Designing an antibody Fv against a STAS/SEC14 domain-containing protein

An arginine stands on a surface loop of the STAS/SEC14 domain-containing protein from Owenweeksia hongkongensis, with an aspartate two residues along. This loop, its neighbouring loops and the adjoining helices form the site for an antibody Fv. All structures and outcomes here are computed, with each candidate judged by a predicted interface score rather than an experiment.

Target sequence: MKHVFRILPEHKLIIELCGSSFGLDDYIEFKKREITHPDFNPEYDILSDLRCSNFTVPAKDVHKMVTFFKESIRLDIDRKGCLLTLEPLQTAYSMLFEKHMTDSIVTWKVCTTEVEALSWLHYPLSLTKLEEILEELKSESLM

Starting Fv: VH: EVQLQQSGAELVRPGALVKLSCKASGFSLKSRYIHWVKQRPEQGLELIGWINLKNGETIYDPKFQDKASITADTSSNTAYLQLSSLTSEDTAVYYCARLVSSRSNYWGQGTTLTVSS VL: DIKMTQSPSSMSASLGESVTITCKASRDLLRSVSWYQQKPWKSPKTLIYYAIKLADGVPSRFSGSGSGQDYSLTISSLESDDTATYYCLQLLSELHTFGSGTKLELK

Folding the sequences together gives this model.
Amino acid sequence: MKHVFRILPEHKLIIELCGSSFGLDDYIEFKKREITHPDFNPEYDILSDLRCSNFTVPAKDVHKMVTFFKESIRLDIDRKGCLLTLEPLQTAYSMLFEKHMTDSIVTWKVCTTEVEALSWLHYPLSLTKLEEILEELKSESLM
Amino acid sequence: EVQLQQSGAELVRPGALVKLSCKASGFSLKSRYIHWVKQRPEQGLELIGWINLKNGETIYDPKFQDKASITADTSSNTAYLQLSSLTSEDTAVYYCARLVSSRSNYWGQGTTLTVSS
Amino acid sequence: DIKMTQSPSSMSASLGESVTITCKASRDLLRSVSWYQQKPWKSPKTLIYYAIKLADGVPSRFSGSGSGQDYSLTISSLESDDTATYYCLQLLSELHTFGSGTKLELK
Repeated sequence: MKHVFRILPEHKLIIELCGSSFGLDDYIEFKKREITHPDFNPEYDILSDLRCSNFTVPAKDVHKMVTFFKESIRLDIDRKGCLLTLEPLQTAYSMLFEKHMTDSIVTWKVCTTEVEALSWLHYPLSLTKLEEILEELKSESLM
Repeated sequence: EVQLQQSGAELVRPGALVKLSCKASGFSLKSRYIHWVKQRPEQGLELIGWINLKNGETIYDPKFQDKASITADTSSNTAYLQLSSLTSEDTAVYYCARLVSSRSNYWGQGTTLTVSS
Repeated sequence: DIKMTQSPSSMSASLGESVTITCKASRDLLRSVSWYQQKPWKSPKTLIYYAIKLADGVPSRFSGSGSGQDYSLTISSLESDDTATYYCLQLLSELHTFGSGTKLELK
């Protein structure tokens, strides 16, 4: 599975479906594609679905992902992000990322259910719609 | 209304020290970026440096590293630019600004500094 | 150090014409570019953020474009109020770099 995303201007939301192998260079390349996309808006909230990901980035290098994000977008307004996890290692990496982001522009929350994620983001869209988009993204990730 | 209100014009002698101020209204400086920009008469804009009030980090253009000191007081919602060892080359308009990747970009009205013997 | 090459340095144009100002960077800016307008004796005003996004209250005849190393500001249907100097700014590196400016005068 490769990293894929959908930008939803009508919902002021970015949905990311993260790929099965999650390395530092893969993350940077993915984020470059996202932030240069014509529909990208730095003020949109983010839902990152990590439930299919096996992290290959060393824990000591998680700060490099945070540094790239901060340097690529000079933003000082609050955004909400959700890191949607299933497996304990995904949750552990997400909590480490969240810790490095405490002094950043995005308030991240680690969520273990889609309902929890939507609640954190103030239901920008319905659960049914979110699941439809994630299913479409899963198909795109295998192409 | 969001504004960056700068202190009044300064006339100073060479070798002096001056502290310019920039008071924010309509938003808090807490956790924000504030930039200082120099413009000499009939010249372009050049960055002096900036402060990230989220973590207290300051960044200076190397040209200004021994000339300028950027500070802020979040309790008074005011940012400061201190310039030392003034020469005629420091005669300029100085702007404070919030220069970010979002639509929340703002400029102060500028402070004219004249360094004259 | 990211170098910004802005061109032209000055230009004259007639009311109702369209003009384009360019900034070329020494590296890919990932659209981390803003455009500012400075009228005589005034502080700068933000026109465009994130390369293509129009700032609040700015007329739609202003537009930004570009990606990679090449960025442009276009002003369509010029009005007399558009007499100003225009600057680009890169925000990618910590040492933000302004372009040298483009002075626009109406004939």

Numbering is sequential along each chain and follows no antibody convention. Fv residues are labelled heavy or light. At the start, the heavy chain meets target R74, D76 and E43, while the light chain reaches R74 and the stretch from K32 to P42. Each candidate is compared with the parent sequence, the best design so far.

1. Light Y50W, in CDR-L2, is predicted to improve binding greatly. The tyrosine hydrogen-bonds to the backbone of target I35 and rests against F40 and P42. Tryptophan keeps these contacts and adds packing on I35 and I73, although heavy Y33 loses its packing on target R74. The larger ring probably covers this hydrophobic patch more fully while still offering a hydrogen-bond donor. The mutation enters the parent sequence.

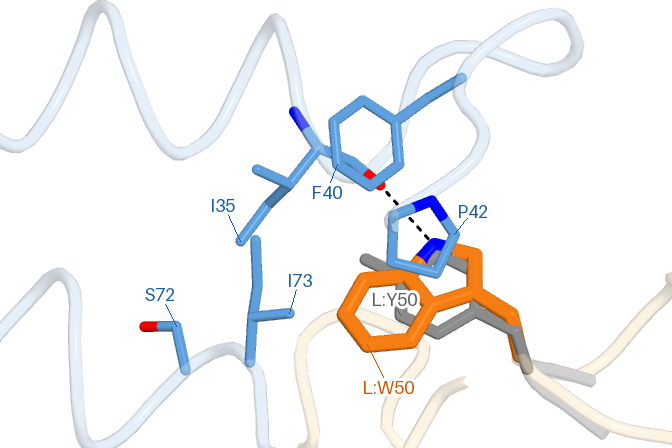
Light Y50W beside target I35, F40, P42 and I73, with the old side chain gray, the new one orange and target residues blue. Throughout, dashed lines are the polar contacts of just the one model drawn; a bond that most other predictions lack is treated as absent in the text.

2. Light L91E, in CDR-L3, gives a much poorer predicted binder. A glutamate might seem a natural partner for target R74, but it only grazes that residue, and the backbone hydrogen bond made by the leucine disappears. Heavy R32 also lets go of target D76, and heavy Y33 loses its hydrogen bond there. New packing of heavy K30 on target D78 and light E94 on R74 suggests an unfavorable shift across the loop. The leucine stays.

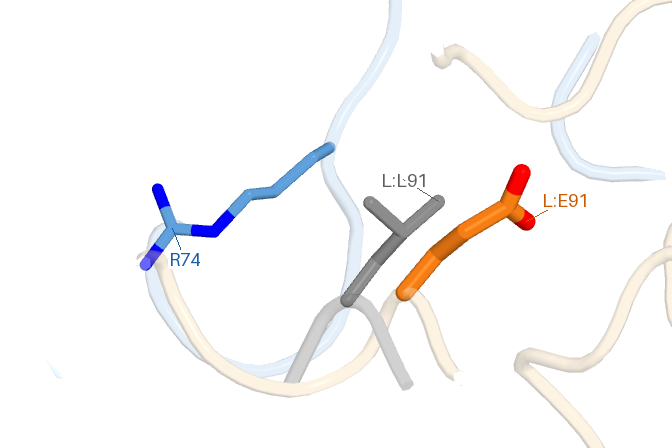
Light L91E beside target R74.

3. With light R31N, in CDR-L1, predicted binding is improved. Arginine and asparagine both lie against target T36, so the contacts do not explain the gain. A short, neutral side chain may simply be easier to accommodate here. The asparagine is carried forward.

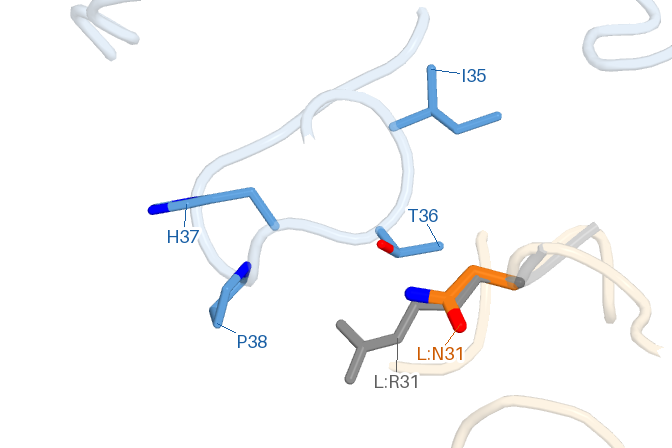
Light R31N with target I35, T36, H37 and P38.

4. Light K53H, in CDR-L2, leaves predicted binding essentially unchanged. Lysine hydrogen-bonds to the backbone of target P38 and F40 and leans on N41. Histidine keeps the F40 and N41 contacts but gives up the bond to P38, which therefore appears dispensable. The parent sequence retains lysine.

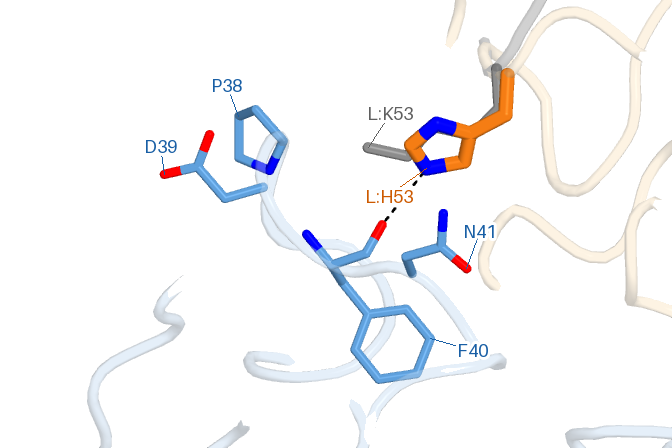
Light K53H alongside the target loop from P38 to N41.

5. Heavy S102M, in CDR-H3, is inferior by the score. Serine sits against target E43, and methionine reaches further to L75 and I77, but the adjacent heavy S101 loses its packing on target P42. The added bulk may nudge CDR-H3 out of position, outweighing the new hydrophobic contacts. Serine is kept.

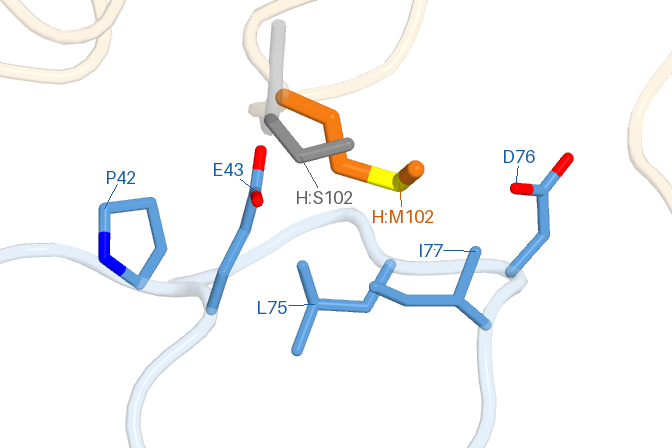
Heavy S102M near target E43, L75 and I77.

6. Light I52N and light S93G together make a better predicted binder. In CDR-L2, asparagine gives up most of the isoleucine's contact with target P38. In CDR-L3, where serine scarcely reaches target R74, the glycine backbone hydrogen-bonds to R74 and to the backbone of E71. Light L91 and L92 lose their backbone bonds to R74, while light L92 now packs on target S72 and heavy W50 on R74. Glycine's flexibility plausibly allows this rearrangement, but neither mutation is tested alone. Both join the parent sequence.

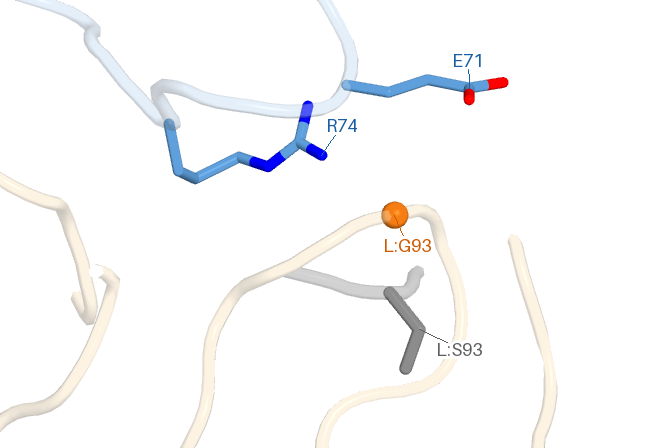
Light S93G with target E71 and R74.

7. Combining heavy W50R with heavy S101I sharply reduces predicted binding. In CDR-H2, a ring that packs on target R74 becomes a positive charge close to it. In CDR-H3, serine packs on target P42 and R74 and bonds to the R74 backbone through both its hydroxyl and its main chain, whereas isoleucine only brushes P42 and L75. Heavy R32 also leaves target D76. Repulsion and lost hydrogen bonds could each contribute, and neither mutation is kept.

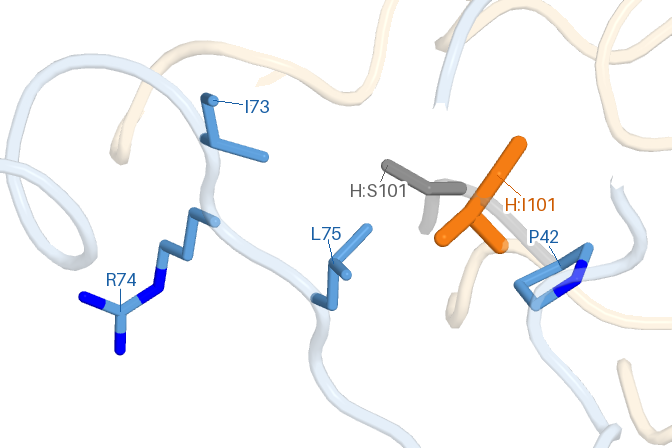
Heavy S101I among target P42, I73, R74 and L75.

8. Heavy Y33F, in CDR-H1, is about level with the parent sequence by the score. Either ring lies along target R74, L75 and D76, and the backbone hydrogen bond to D76 persists. Light L91 regains its bond to R74. The tyrosine hydroxyl seems to add little, but with no clear gain the tyrosine remains.

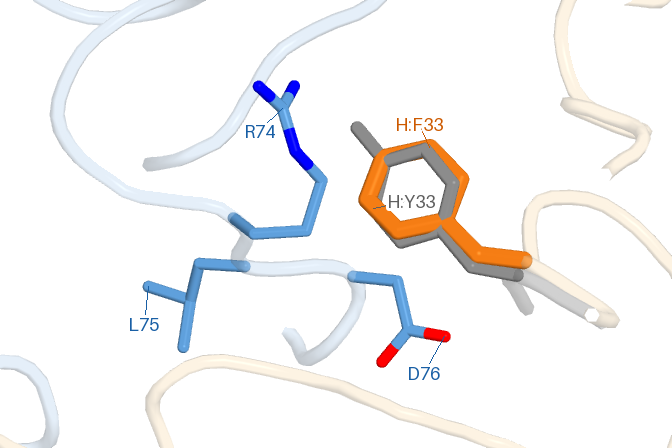
Heavy Y33F against target R74, L75 and D76.

9. Heavy S102Y with light W50I is predicted to impair binding severely. Like methionine before it, the tyrosine reaches target L75 and I77, and this time heavy R103 loses its backbone bond and packing with target E43. The isoleucine cannot hydrogen-bond to target I35, misses I73 and makes only slight contact with F40 and P42. Light Y49 also loses its bond to target N41. Earlier candidates suggest that both mutations cost something, in unknown shares, and both are discarded.

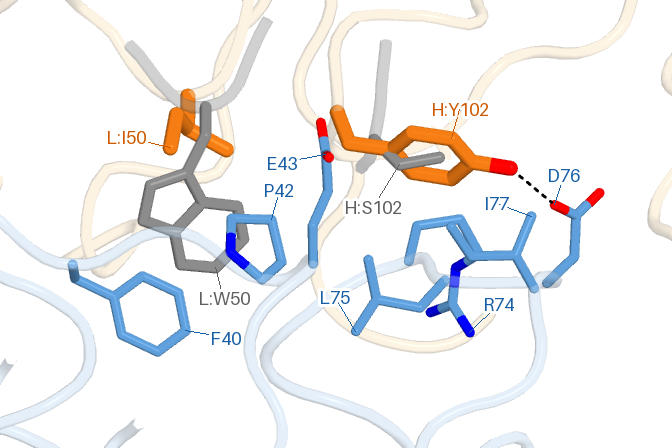
Heavy S102Y and light W50I with target F40, P42, E43, L75 and I77.

10. Heavy R98Y, in CDR-H3, yields a poorer predicted binder. Arginine forms a salt bridge with target D76, whereas tyrosine merely packs against it, and heavy Y33 loses its packing on L75 and D76. The aspartate appears to favor a positive partner, so arginine stays.

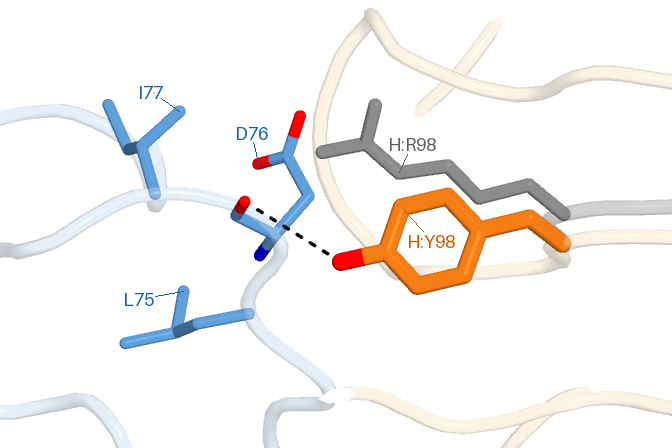
Heavy R98Y near target L75, D76 and I77.

11. The pair light K53N and light L91Y is inferior by the score. Asparagine exchanges the lysine's bonds to the backbone of target P38 and F40 for one to N41, though light N52 picks up the P38 backbone. Tyrosine, like the leucine it replaces, hardly touches target R74. Elsewhere, heavy Y33 slips off R74 and heavy R103 approaches the like charge of target K12. The loss cannot be assigned to either mutation, and the parent sequence stands.

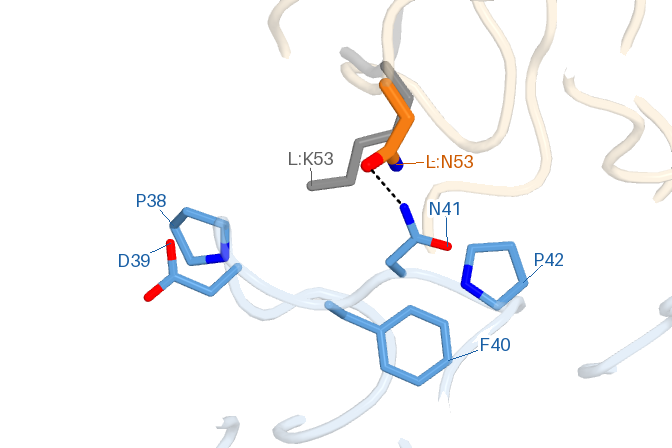
Light K53N beside the target loop from P38 to P42.

12. When heavy R98Y is paired with light S32K, predicted binding is greatly reduced. The tyrosine now hydrogen-bonds to target D76, but the salt bridge is again absent. In CDR-L1, lysine turns a faint contact with target S72 into packing and bonds to the E71 backbone. Meanwhile heavy R32 releases D76, and heavy S101 loses its main-chain bond to R74. Since R98Y alone costs less, the lysine probably adds to the damage, at least in this combination. Neither is adopted.

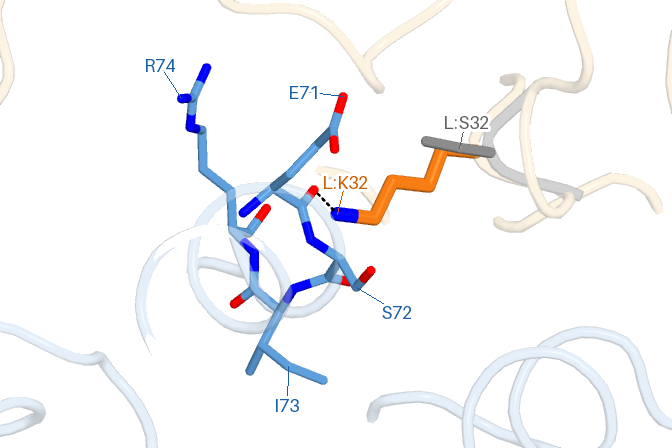
Light S32K with target E71, S72, I73 and R74.

13. Heavy Y33R is predicted to impair binding. The ring's packing on target R74, L75 and D76 and the backbone bond to D76 give way to a positive charge near R74. Heavy R32 and W50 lose their contacts with this loop too. Given that phenylalanine is tolerated, the missing ring and the repulsion are the likely causes. Tyrosine is retained.

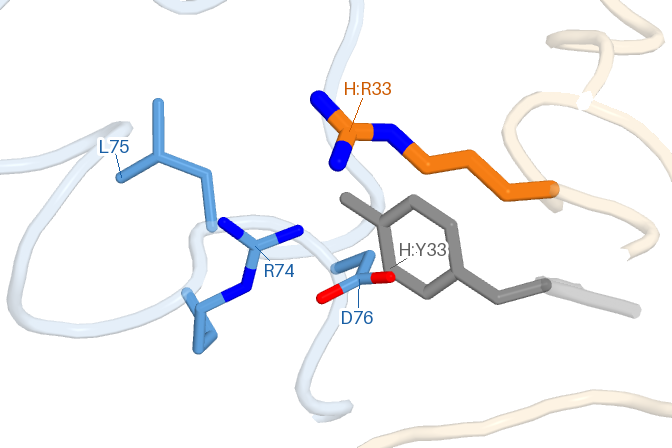
Heavy Y33R beside target R74, L75 and D76.

14. Light L30W plus light G93N makes a poorer predicted binder. In CDR-L1, leucine fits against target K32, I35, T36 and F68, and the larger tryptophan loses F68. Asparagine keeps the glycine's backbone bond to target R74 but not the one to E71. Either loss could matter, and both mutations are dropped.

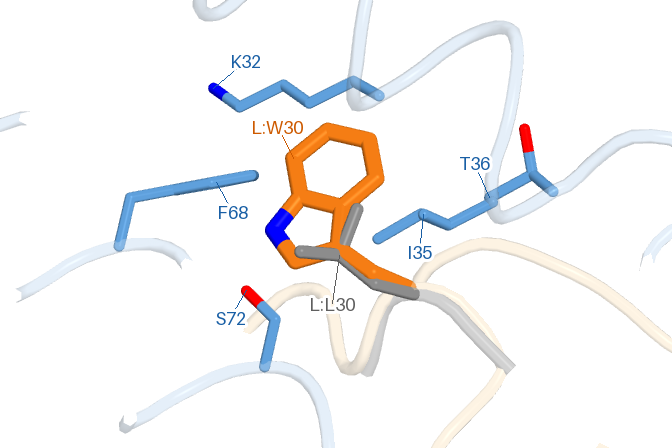
Light L30W near target K32, I35, T36 and F68.

15. Heavy Y33D together with light G93T is inferior by the score. Despite a charge complementary to target R74, aspartate makes no lasting contact with the target. Threonine loses the glycine's bonds to E71 and R74. Heavy W50 and S101 also loosen their hold on R74, and gains such as a salt bridge from heavy R32 to target D78 do not compensate. The result fits a preference for a ring at heavy 33 and glycine at light 93, without separating the two. Neither mutation is kept.

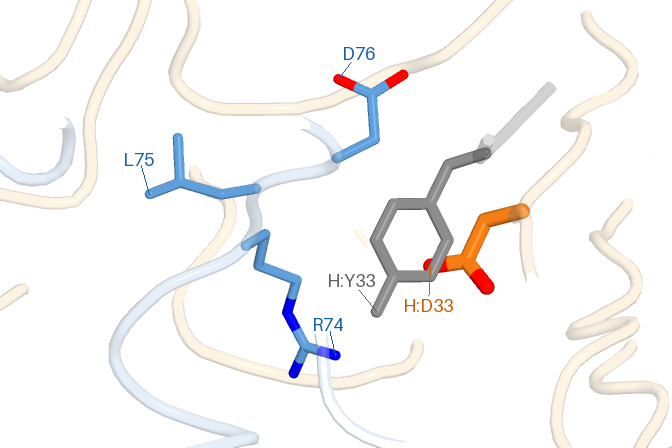
Heavy Y33D with target R74, L75 and D76.

The best design is candidate 6, which carries light R31N, Y50W, I52N and S93G with the original heavy chain. It is far superior to the starting Fv by the score, and its interface is predicted with confidence.

Final Fv: VH: EVQLQQSGAELVRPGALVKLSCKASGFSLKSRYIHWVKQRPEQGLELIGWINLKNGETIYDPKFQDKASITADTSSNTAYLQLSSLTSEDTAVYYCARLVSSRSNYWGQGTTLTVSS VL: DIKMTQSPSSMSASLGESVTITCKASRDLLNSVSWYQQKPWKSPKTLIYWANKLADGVPSRFSGSGSGQDYSLTISSLESDDTATYYCLQLLGELHTFGSGTKLELK

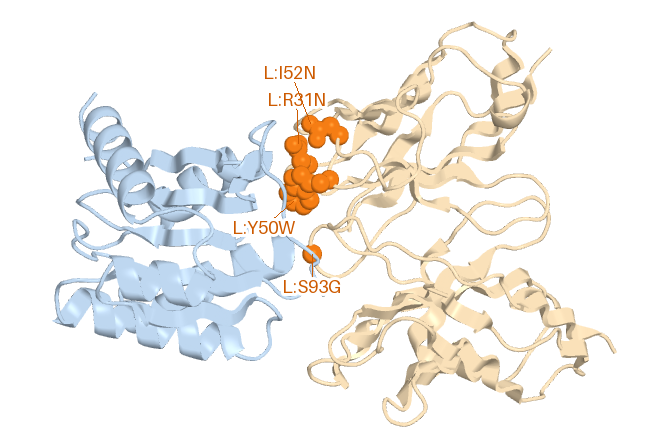
The final complex, with the target pale blue, the Fv pale orange and the side chains that differ from the start as orange spheres.

The predictions favor a binder that holds the target's R74 to D76 loop through packing and backbone hydrogen bonds. This means an aromatic ring, tyrosine or phenylalanine, at heavy 33 and an arginine at heavy 98 to pair with D76. Heavy W50, heavy S101 and light G93 complete the modelled hold on R74, although they are only varied alongside other mutations. Heavy R32 loses contact with D76 in several poorer candidates, so that contact looks worth preserving.

On the hydrophobic patch formed by target I35, F40, P42 and I73, the predictions favor tryptophan at light 50, the largest gain from a single mutation. They also prefer asparagine to arginine at light 31 and a small residue at heavy 102, while light 53 accepts lysine or histidine. They disfavor positive charges next to R74 and bulk at heavy 102. Acidic residues at light 91 or heavy 33 also appear only in poorer candidates, and neither forms a salt bridge with R74.